Engineer: The target is a BPL/LPL catalytic domain-containing protein from Gammaproteobacteria: MSALRGDSHAETGLFVAQLQCAHAEQAWIKEQLAAGIEVPQLALVEYLRPALIYGRRGGDEEAARRRAGELGYGLSRRSSGGGAVLTGSWLLGVELLLPHTHALAQLSPVESFRWFGRCWQHVLREQGYASRLADAASIATHNAAAQAAALDWICFAGLGHGELLDTEGRKLLGLAQYRGRAGVLLSAGLLLAATPWEDLEWIHLGQRTLCSTMQQQASAGLAGLQRDLLCQHLVQTLQTDLASAS

The starting nanobody, numbered sequentially like the target, is: EVQLVESGGGVVQPGRSLRLSCAASGFTISDYYMHWVRQAPGKGLEWIGNIEFSGRIFYNPSLKSLVTISRDDSTNTLYLQMNSLRAEDTAIYYCARSDGFWLNGRFGPHGFDYWGKGTLVTVSS

A model of the two together, with the target as the first chain:
Amino acid sequence: MSALRGDSHAETGLFVAQLQCAHAEQAWIKEQLAAGIEVPQLALVEYLRPALIYGRRGGDEEAARRRAGELGYGLSRRSSGGGAVLTGSWLLGVELLLPHTHALAQLSPVESFRWFGRCWQHVLREQGYASRLADAASIATHNAAAQAAALDWICFAGLGHGELLDTEGRKLLGLAQYRGRAGVLLSAGLLLAATPWEDLEWIHLGQRTLCSTMQQQASAGLAGLQRDLLCQHLVQTLQTDLASAS
Amino acid sequence: EVQLVESGGGVVQPGRSLRLSCAASGFTISDYYMHWVRQAPGKGLEWIGNIEFSGRIFYNPSLKSLVTISRDDSTNTLYLQMNSLRAEDTAIYYCARSDGFWLNGRFGPHGFDYWGKGTLVTVSS
Repeated sequence: MSALRGDSHAETGLFVAQLQCAHAEQAWIKEQLAAGIEVPQLALVEYLRPALIYGRRGGDEEAARRRAGELGYGLSRRSSGGGAVLTGSWLLGVELLLPHTHALAQLSPVESFRWFGRCWQHVLREQGYASRLADAASIATHNAAAQAAALDWICFAGLGHGELLDTEGRKLLGLAQYRGRAGVLLSAGLLLAATPWEDLEWIHLGQRTLCSTMQQQASAGLAGLQRDLLCQHLVQTLQTDLASAS
Repeated sequence: EVQLVESGGGVVQPGRSLRLSCAASGFTISDYYMHWVRQAPGKGLEWIGNIEFSGRIFYNPSLKSLVTISRDDSTNTLYLQMNSLRAEDTAIYYCARSDGFWLNGRFGPHGFDYWGKGTLVTVSS
């Protein structure tokens, strides 16, 4: 597959890029949103260098940048809203941009989350991994715990529609979306391994008092999960689903 | 400076209709996603619906048959029409602005960049 063919056609149905860091991910997003796409665009992100990504209204950037550097993390700020995300080898990132003309761009925001979450659940199930779509009770319980622990600033602390839980009830898949003039951007993060939550708290707050709650809220990944195989199946599933809906 | 001012709330009998307004200043509402959100006493925020740049409107499915959102670009005003009001519709109603970002399940300060102080609707006999 190639996302950068010079003569793209509607019959291909999906262009795919492979990206290797959070900075490249953010640059790709800006480029695609500006370009006026006509065919769905997919980016698969392997975070080879760890980074903390703040949303538009992050914390003290000077102190956080210093503490991030001490631990070997990059630090940047995206132009969109949302909470902080700690990216690295524990996270598979995916960005799917649907042009306005695509049938799946016509879904409501909640329906888009549910559709994308079902795609991910299918991909995991086909590789033999059990996961559970978040239901209303799990959403309420997760969000109450995150609020009580003052973790609302962390993207993986809460739970919403279309997101997945592992078999222990911890958040495995996080979803976000942006709906702008270029189309609908669906963002996903799948936890491949335990996130070093203590590093995120240290970088942001200069303390390490709340990391145990995140260890209960967020998955430590699924044993034996192969990133490259997962990405291959995700691309195949999306190629089929996007073509069927068009 | 950006401001959103809701109005039109008050006490209304069950079964009646009510139209809420949100006057926006400091920006053009057709350049943003505009939302209605409500909070019943002792409950969390409940998203009612939005209107996109294009004028396309999406609703919370549980409320879709009860509400209508509209926008008047000439007066920079967002509206919420509510019909057949019930006691459970008692809430503070907020209008809110976003740049199109949608964090799943979360409507805190990271989901909207501005919202008003709200207008109270009380449905009682």

Analyst: Every structure here, and every verdict on whether binding rises, falls or holds, is computed rather than measured.

Engineer: Do the binder edits F53->L and F101->D cost us any binding?

Analyst: No, predicted binding holds. Position 53 still rests against target R181. D101 trades much of the ring's packing around target S80 to G82, A176 and Y178 for a salt bridge to target R56 and a hydrogen bond to G81, which may compensate. The parent sequence stays.

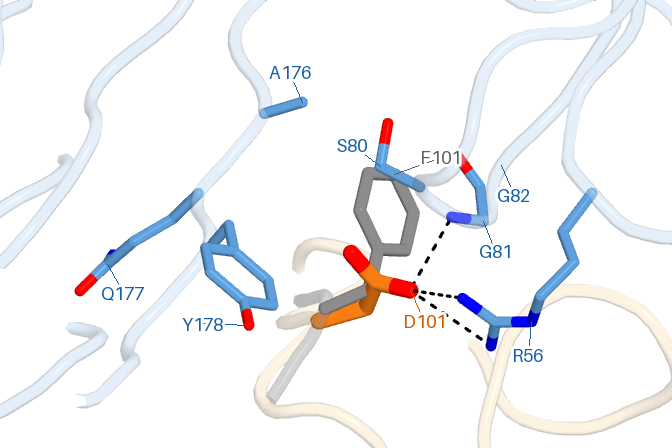
F101->D, with the old side chain gray, the new one orange, and target residues including R56, S80 and G81 blue. In every panel, a dashed line is a polar contact in that particular model; some don't hold up in repeat predictions, and the text doesn't count them.

Engineer: Can G100->V with W102->N be regarded as beneficial?

Analyst: No, the pair is predicted to be detrimental. In the parent sequence, these positions form backbone hydrogen bonds with target R179 and Q177, and the tryptophan covers target P109 and F113. The variant cannot be placed reliably, and neither edit can be blamed alone.

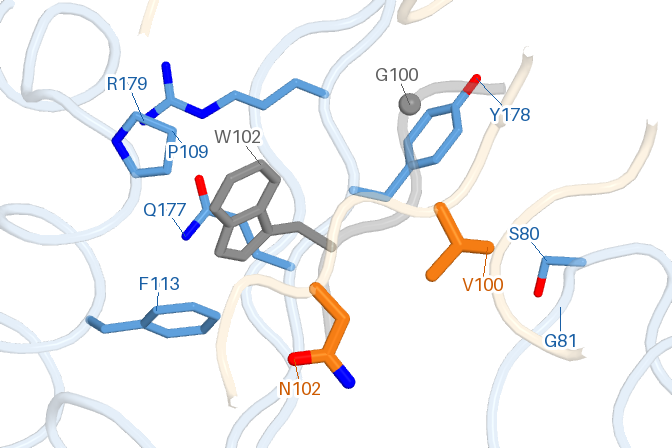
G100->V and W102->N near target P109, F113, Q177 and R179.

Engineer: Is W102->Y with N104->S beneficial, detrimental or neutral?

Analyst: Beneficial, by prediction, and both edits enter the parent sequence. Y102 keeps the tryptophan's contacts and also reaches target R179. S104 adds hydrogen bonds to target E163 and the H161 backbone. Either edit could supply the gain.

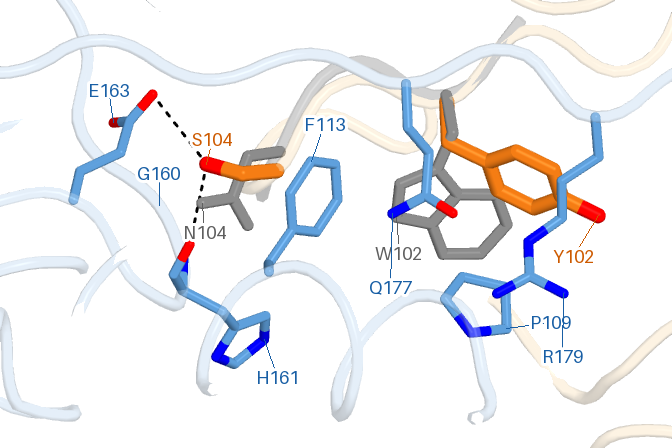
W102->Y and N104->S beside target F113, H161, E163 and R179.

Engineer: Would F101->Y be worth keeping?

Analyst: Not especially; computed binding barely changes, so it is left out. The ring stays against target S80 and exchanges G81, G82 and A176 for Y178, apparently an even trade.

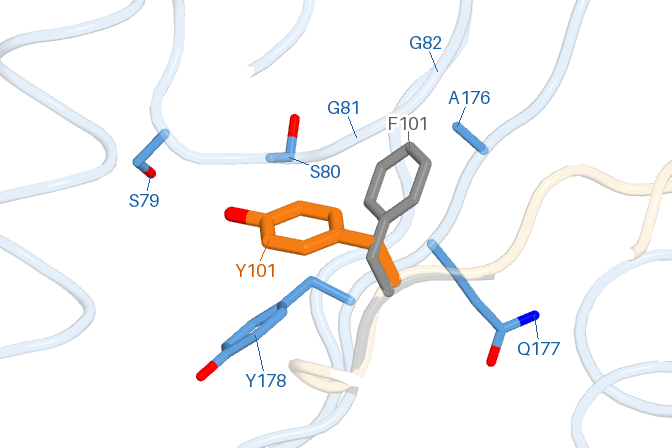
F101->Y among target S80, G81, G82 and Y178.

Engineer: Does R56->H with F58->I damage the interface?

Analyst: Yes, binding is expected to suffer. Binder R56 hydrogen-bonds to target Q106, while binder F58 lies across target L107, S108 and P109. The variant has no dependable placement, so losing these CDR2 contacts is only a possible cause.

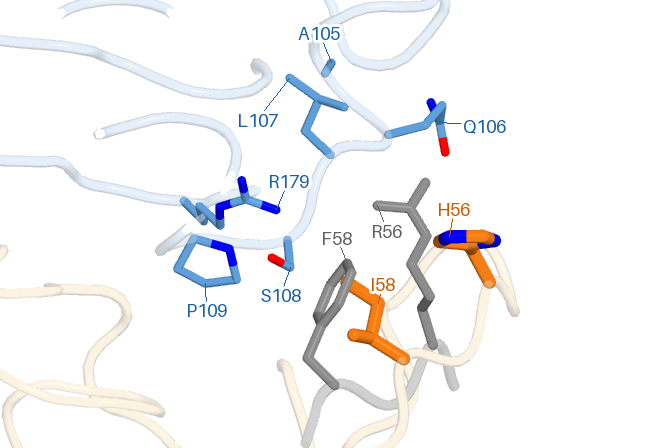
R56->H and F58->I alongside target Q106 through P109.

Engineer: Is binding preserved with E52->V and F53->E?

Analyst: No, predicted binding is reduced. The edits remove the acid paired with target R179 and the ring against target G180 and R181. Moving the negative charge along one position seems a poor substitute, though the new arrangement is uncertain.

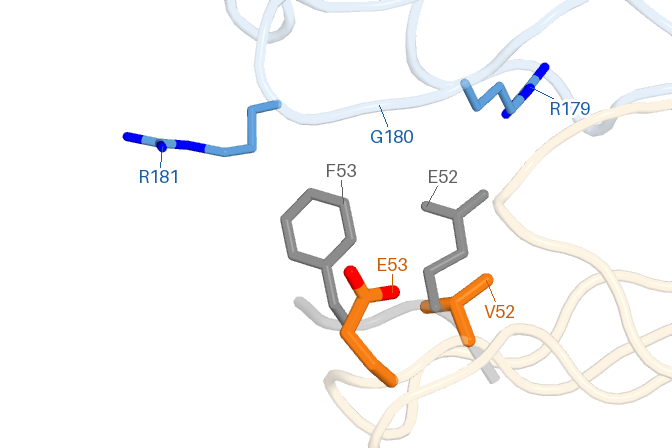
E52->V and F53->E near target R179, G180 and R181.

Engineer: Does R56->Y cost us anything?

Analyst: Yes, modelled binding weakens. A rigid aromatic ring may fit poorly where the flexible arginine meets target Q106, but there is no trustworthy pose to confirm that.

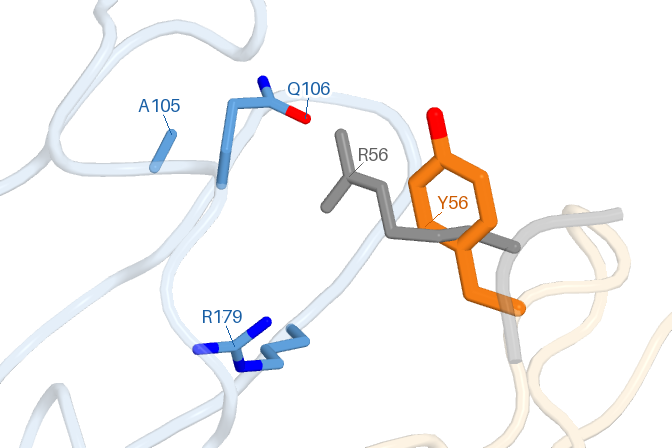
R56->Y beside target A105, Q106 and R179.

Engineer: Can S104->G be counted as beneficial?

Analyst: No, it is predicted to be inconsequential, and serine stays. Glycine loses the hydrogen bond to target E163 but bonds through its backbone to target H161 and L175, suggesting the side chain is dispensable here.

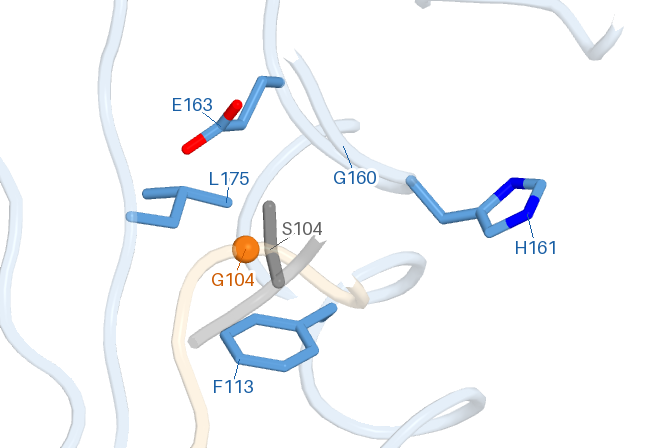
S104->G near target H161, E163 and L175.

Engineer: Which label fits G105->P: beneficial, detrimental or neutral?

Analyst: Beneficial, with a large predicted gain, and it joins the parent sequence. Where glycine only grazes the surface, proline nestles against target F113, G160, H161, E163 and L175. Its ring probably both fills space and stiffens CDR3. The binder also shifts: its D31 gains a hydrogen bond to target R181, its D99 leaves target R56, and its F101 replaces G100 as the backbone partner of target R179.

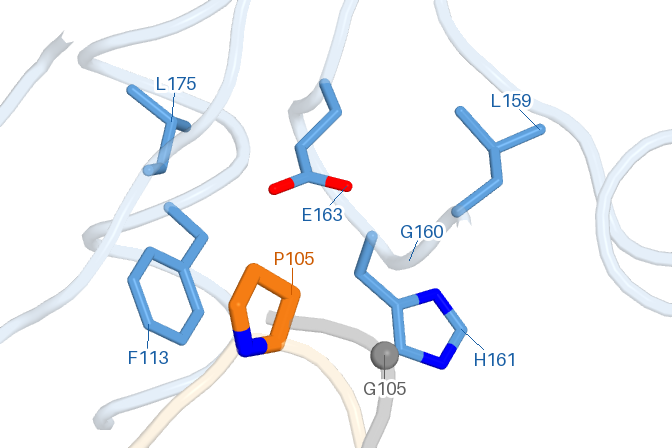
G105->P among target F113, G160, H161, E163 and L175.

Engineer: If we adopt R56->D, is it worth keeping?

Analyst: No, computed binding declines. The arginine now hydrogen-bonds to target H100, A105 and Q106, whereas the short, negative aspartate scarcely reaches Q106. A new salt bridge from binder R106 to target D152 apparently cannot offset the change.

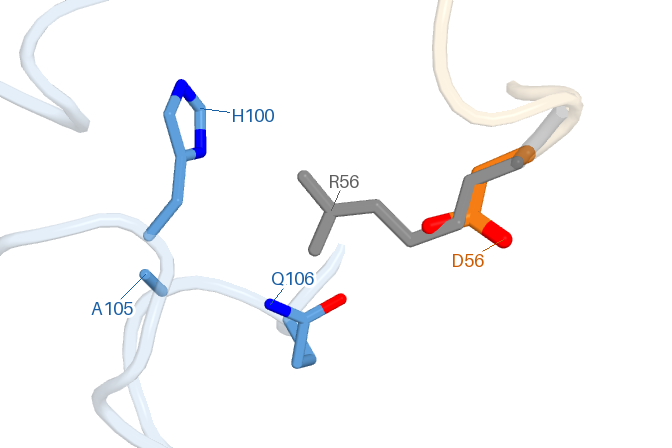
R56->D near target H100, A105 and Q106.

Engineer: On this parent sequence, does F101->Y damage the interface?

Analyst: No, it is expected to benefit binding, and it is carried forward. Both residues make the same backbone bond and packing with target R179, so local contacts don't explain the gain. Elsewhere, binder R106 gains a salt bridge to target D152. The edit is neutral in the earlier pose, so its value seems to depend on its surroundings.

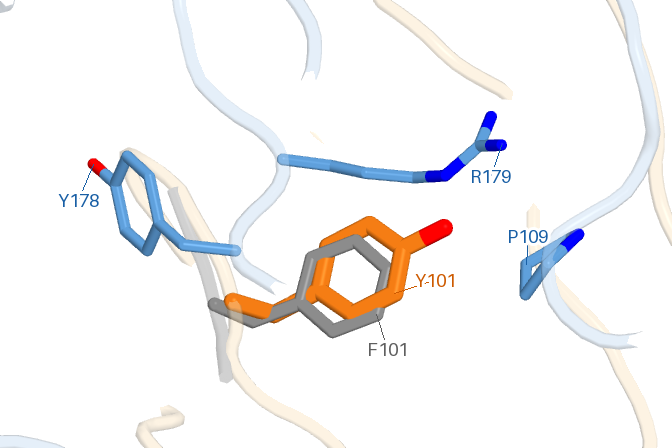
F101->Y beside target P109, Y178 and R179.

Engineer: Is binding preserved with D99->E?

Analyst: Yes, essentially preserved in the prediction, and the parent sequence stays. The longer glutamate loses aspartate's salt bridge to target R181, which suggests that bridge contributes little.

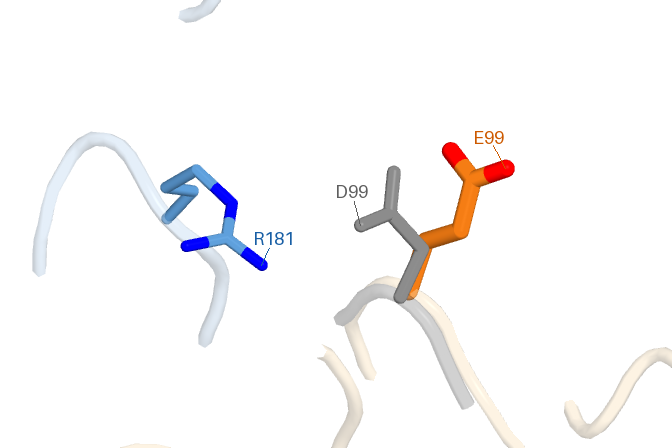
D99->E next to target R181.

Engineer: Does P105->K cost us any binding?

Analyst: Yes, predicted binding drops. Lysine lies along target G158 to G160, giving up proline's contacts with F113 and L175, and brings its positive charge near target K171. Poorer packing and repulsion may both contribute, as may the loss of binder R106's salt bridge.

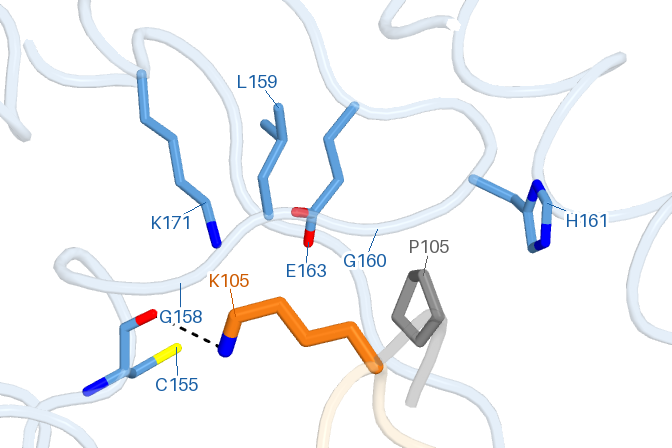
P105->K near target G158, L159, G160 and K171.

Engineer: Can P105->G with R106->F be regarded as beneficial, and what about R56->H with F58->V? Take the latter first.

Analyst: R56->H with F58->V is computed to be detrimental. Histidine hardly reaches target Q106, and valine keeps only P109 of the target L107 to P109 stretch. Valine may be too small to cover it, but this round does not separate the edits.

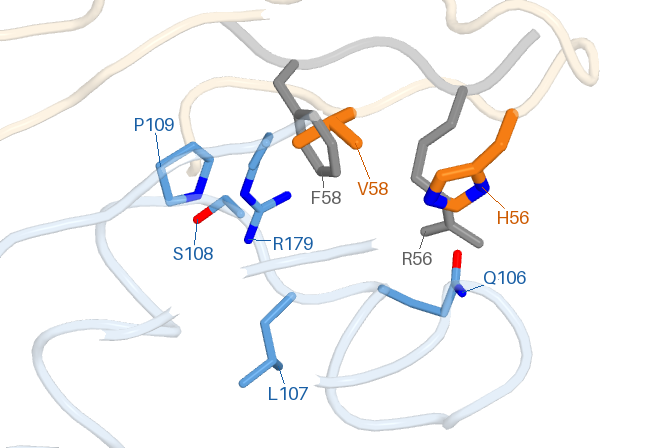
R56->H and F58->V alongside target Q106 through P109.

Engineer: And your label for P105->G with R106->F?

Analyst: Detrimental, with a large predicted loss. Glycine gives up proline's packing. Phenylalanine finds contacts around target A146 and Q147 but cannot reproduce arginine's hydrogen bond to target N143 or salt bridge to D152. The binder shifts and recovers some starting contacts, consistent with proline supporting the newer pose.

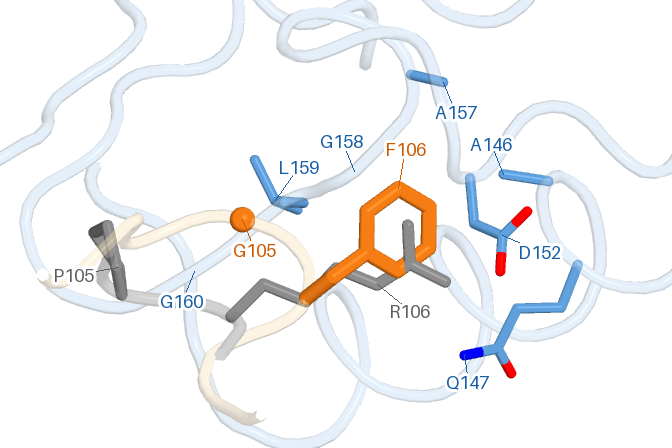
P105->G and R106->F near target A146, Q147, D152 and G160.

Engineer: Would L103->T with R106->Q be worth keeping?

Analyst: No, modelled binding declines sharply. Binder L103 now occupies the site that W102 fills in the starting design, against target P109, F113 and Q177. The smaller, polar threonine makes only glancing contacts, glutamine holds neither target N143 nor D152, and the pose moves. Lost hydrophobic packing and lost charge pairing could both matter.

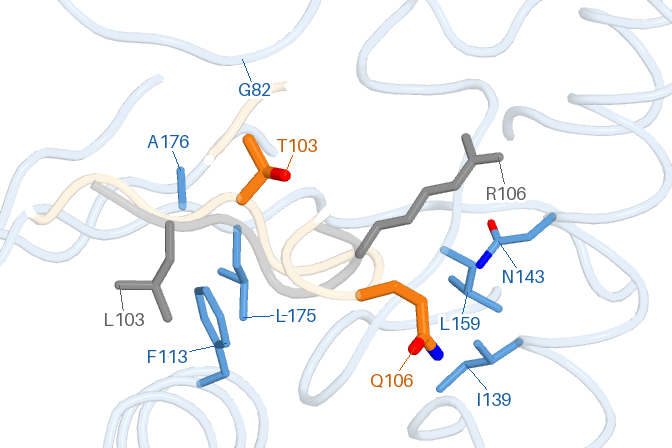
L103->T and R106->Q near target F113, N143 and L175.

Engineer: Does R56->S damage the interface?

Analyst: No, binding is expected to hold, though arginine stays. Serine loses the hydrogen bonds to target Q106 without evident penalty. Their loss alone therefore seems insufficient to explain the aspartate and tyrosine results; negative charge and ring bulk may be the problems.

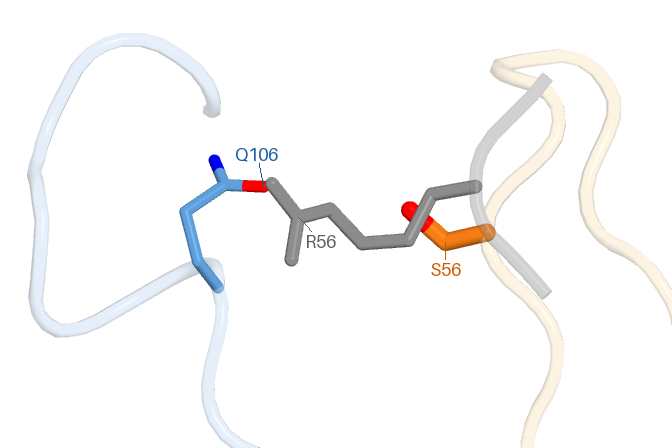
R56->S beside target Q106.

Engineer: Which design comes out best overall?

Analyst: The one carrying F101->Y, W102->Y, N104->S and G105->P, predicted to bind far better than the start, with a confidently modelled interface: EVQLVESGGGVVQPGRSLRLSCAASGFTISDYYMHWVRQAPGKGLEWIGNIEFSGRIFYNPSLKSLVTISRDDSTNTLYLQMNSLRAEDTAIYYCARSDGYYLSPRFGPHGFDYWGKGTLVTVSS

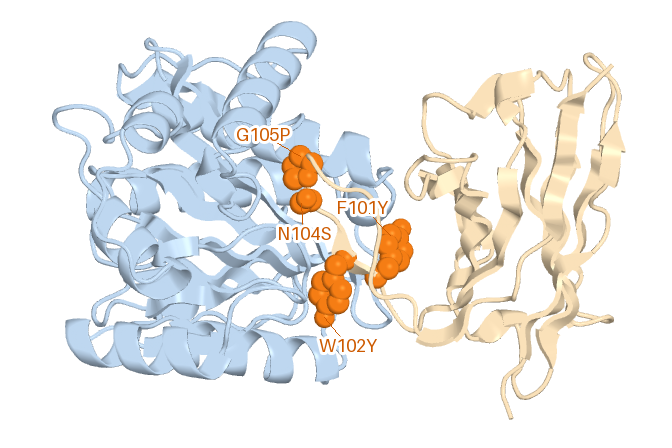
The final complex, with the target pale blue, the binder pale orange and side chains that differ from the start as orange spheres.

Engineer: What does this target want from a binder?

Analyst: The predictions favor nonpolar CDR3 packing around target F113, most clearly from proline at binder position 105, with leucine at 103 alongside. They favor tyrosine at 101 against target R179, while the tyrosine at 102 hydrogen-bonds to target S79. Arginine at 106 for target D152, glutamate at 52 for target R179 and phenylalanine at 58 over target L107 to P109 also look worth retaining, although, like 102 and 103, they are judged only through paired edits.

Binder positions 99 and 104 appear more forgiving, and 56 accepts serine. The predictions disfavor glycine or lysine at 105, aspartate or tyrosine at 56, and paired edits that shrink the hydrophobic side chains covering target P109 and F113.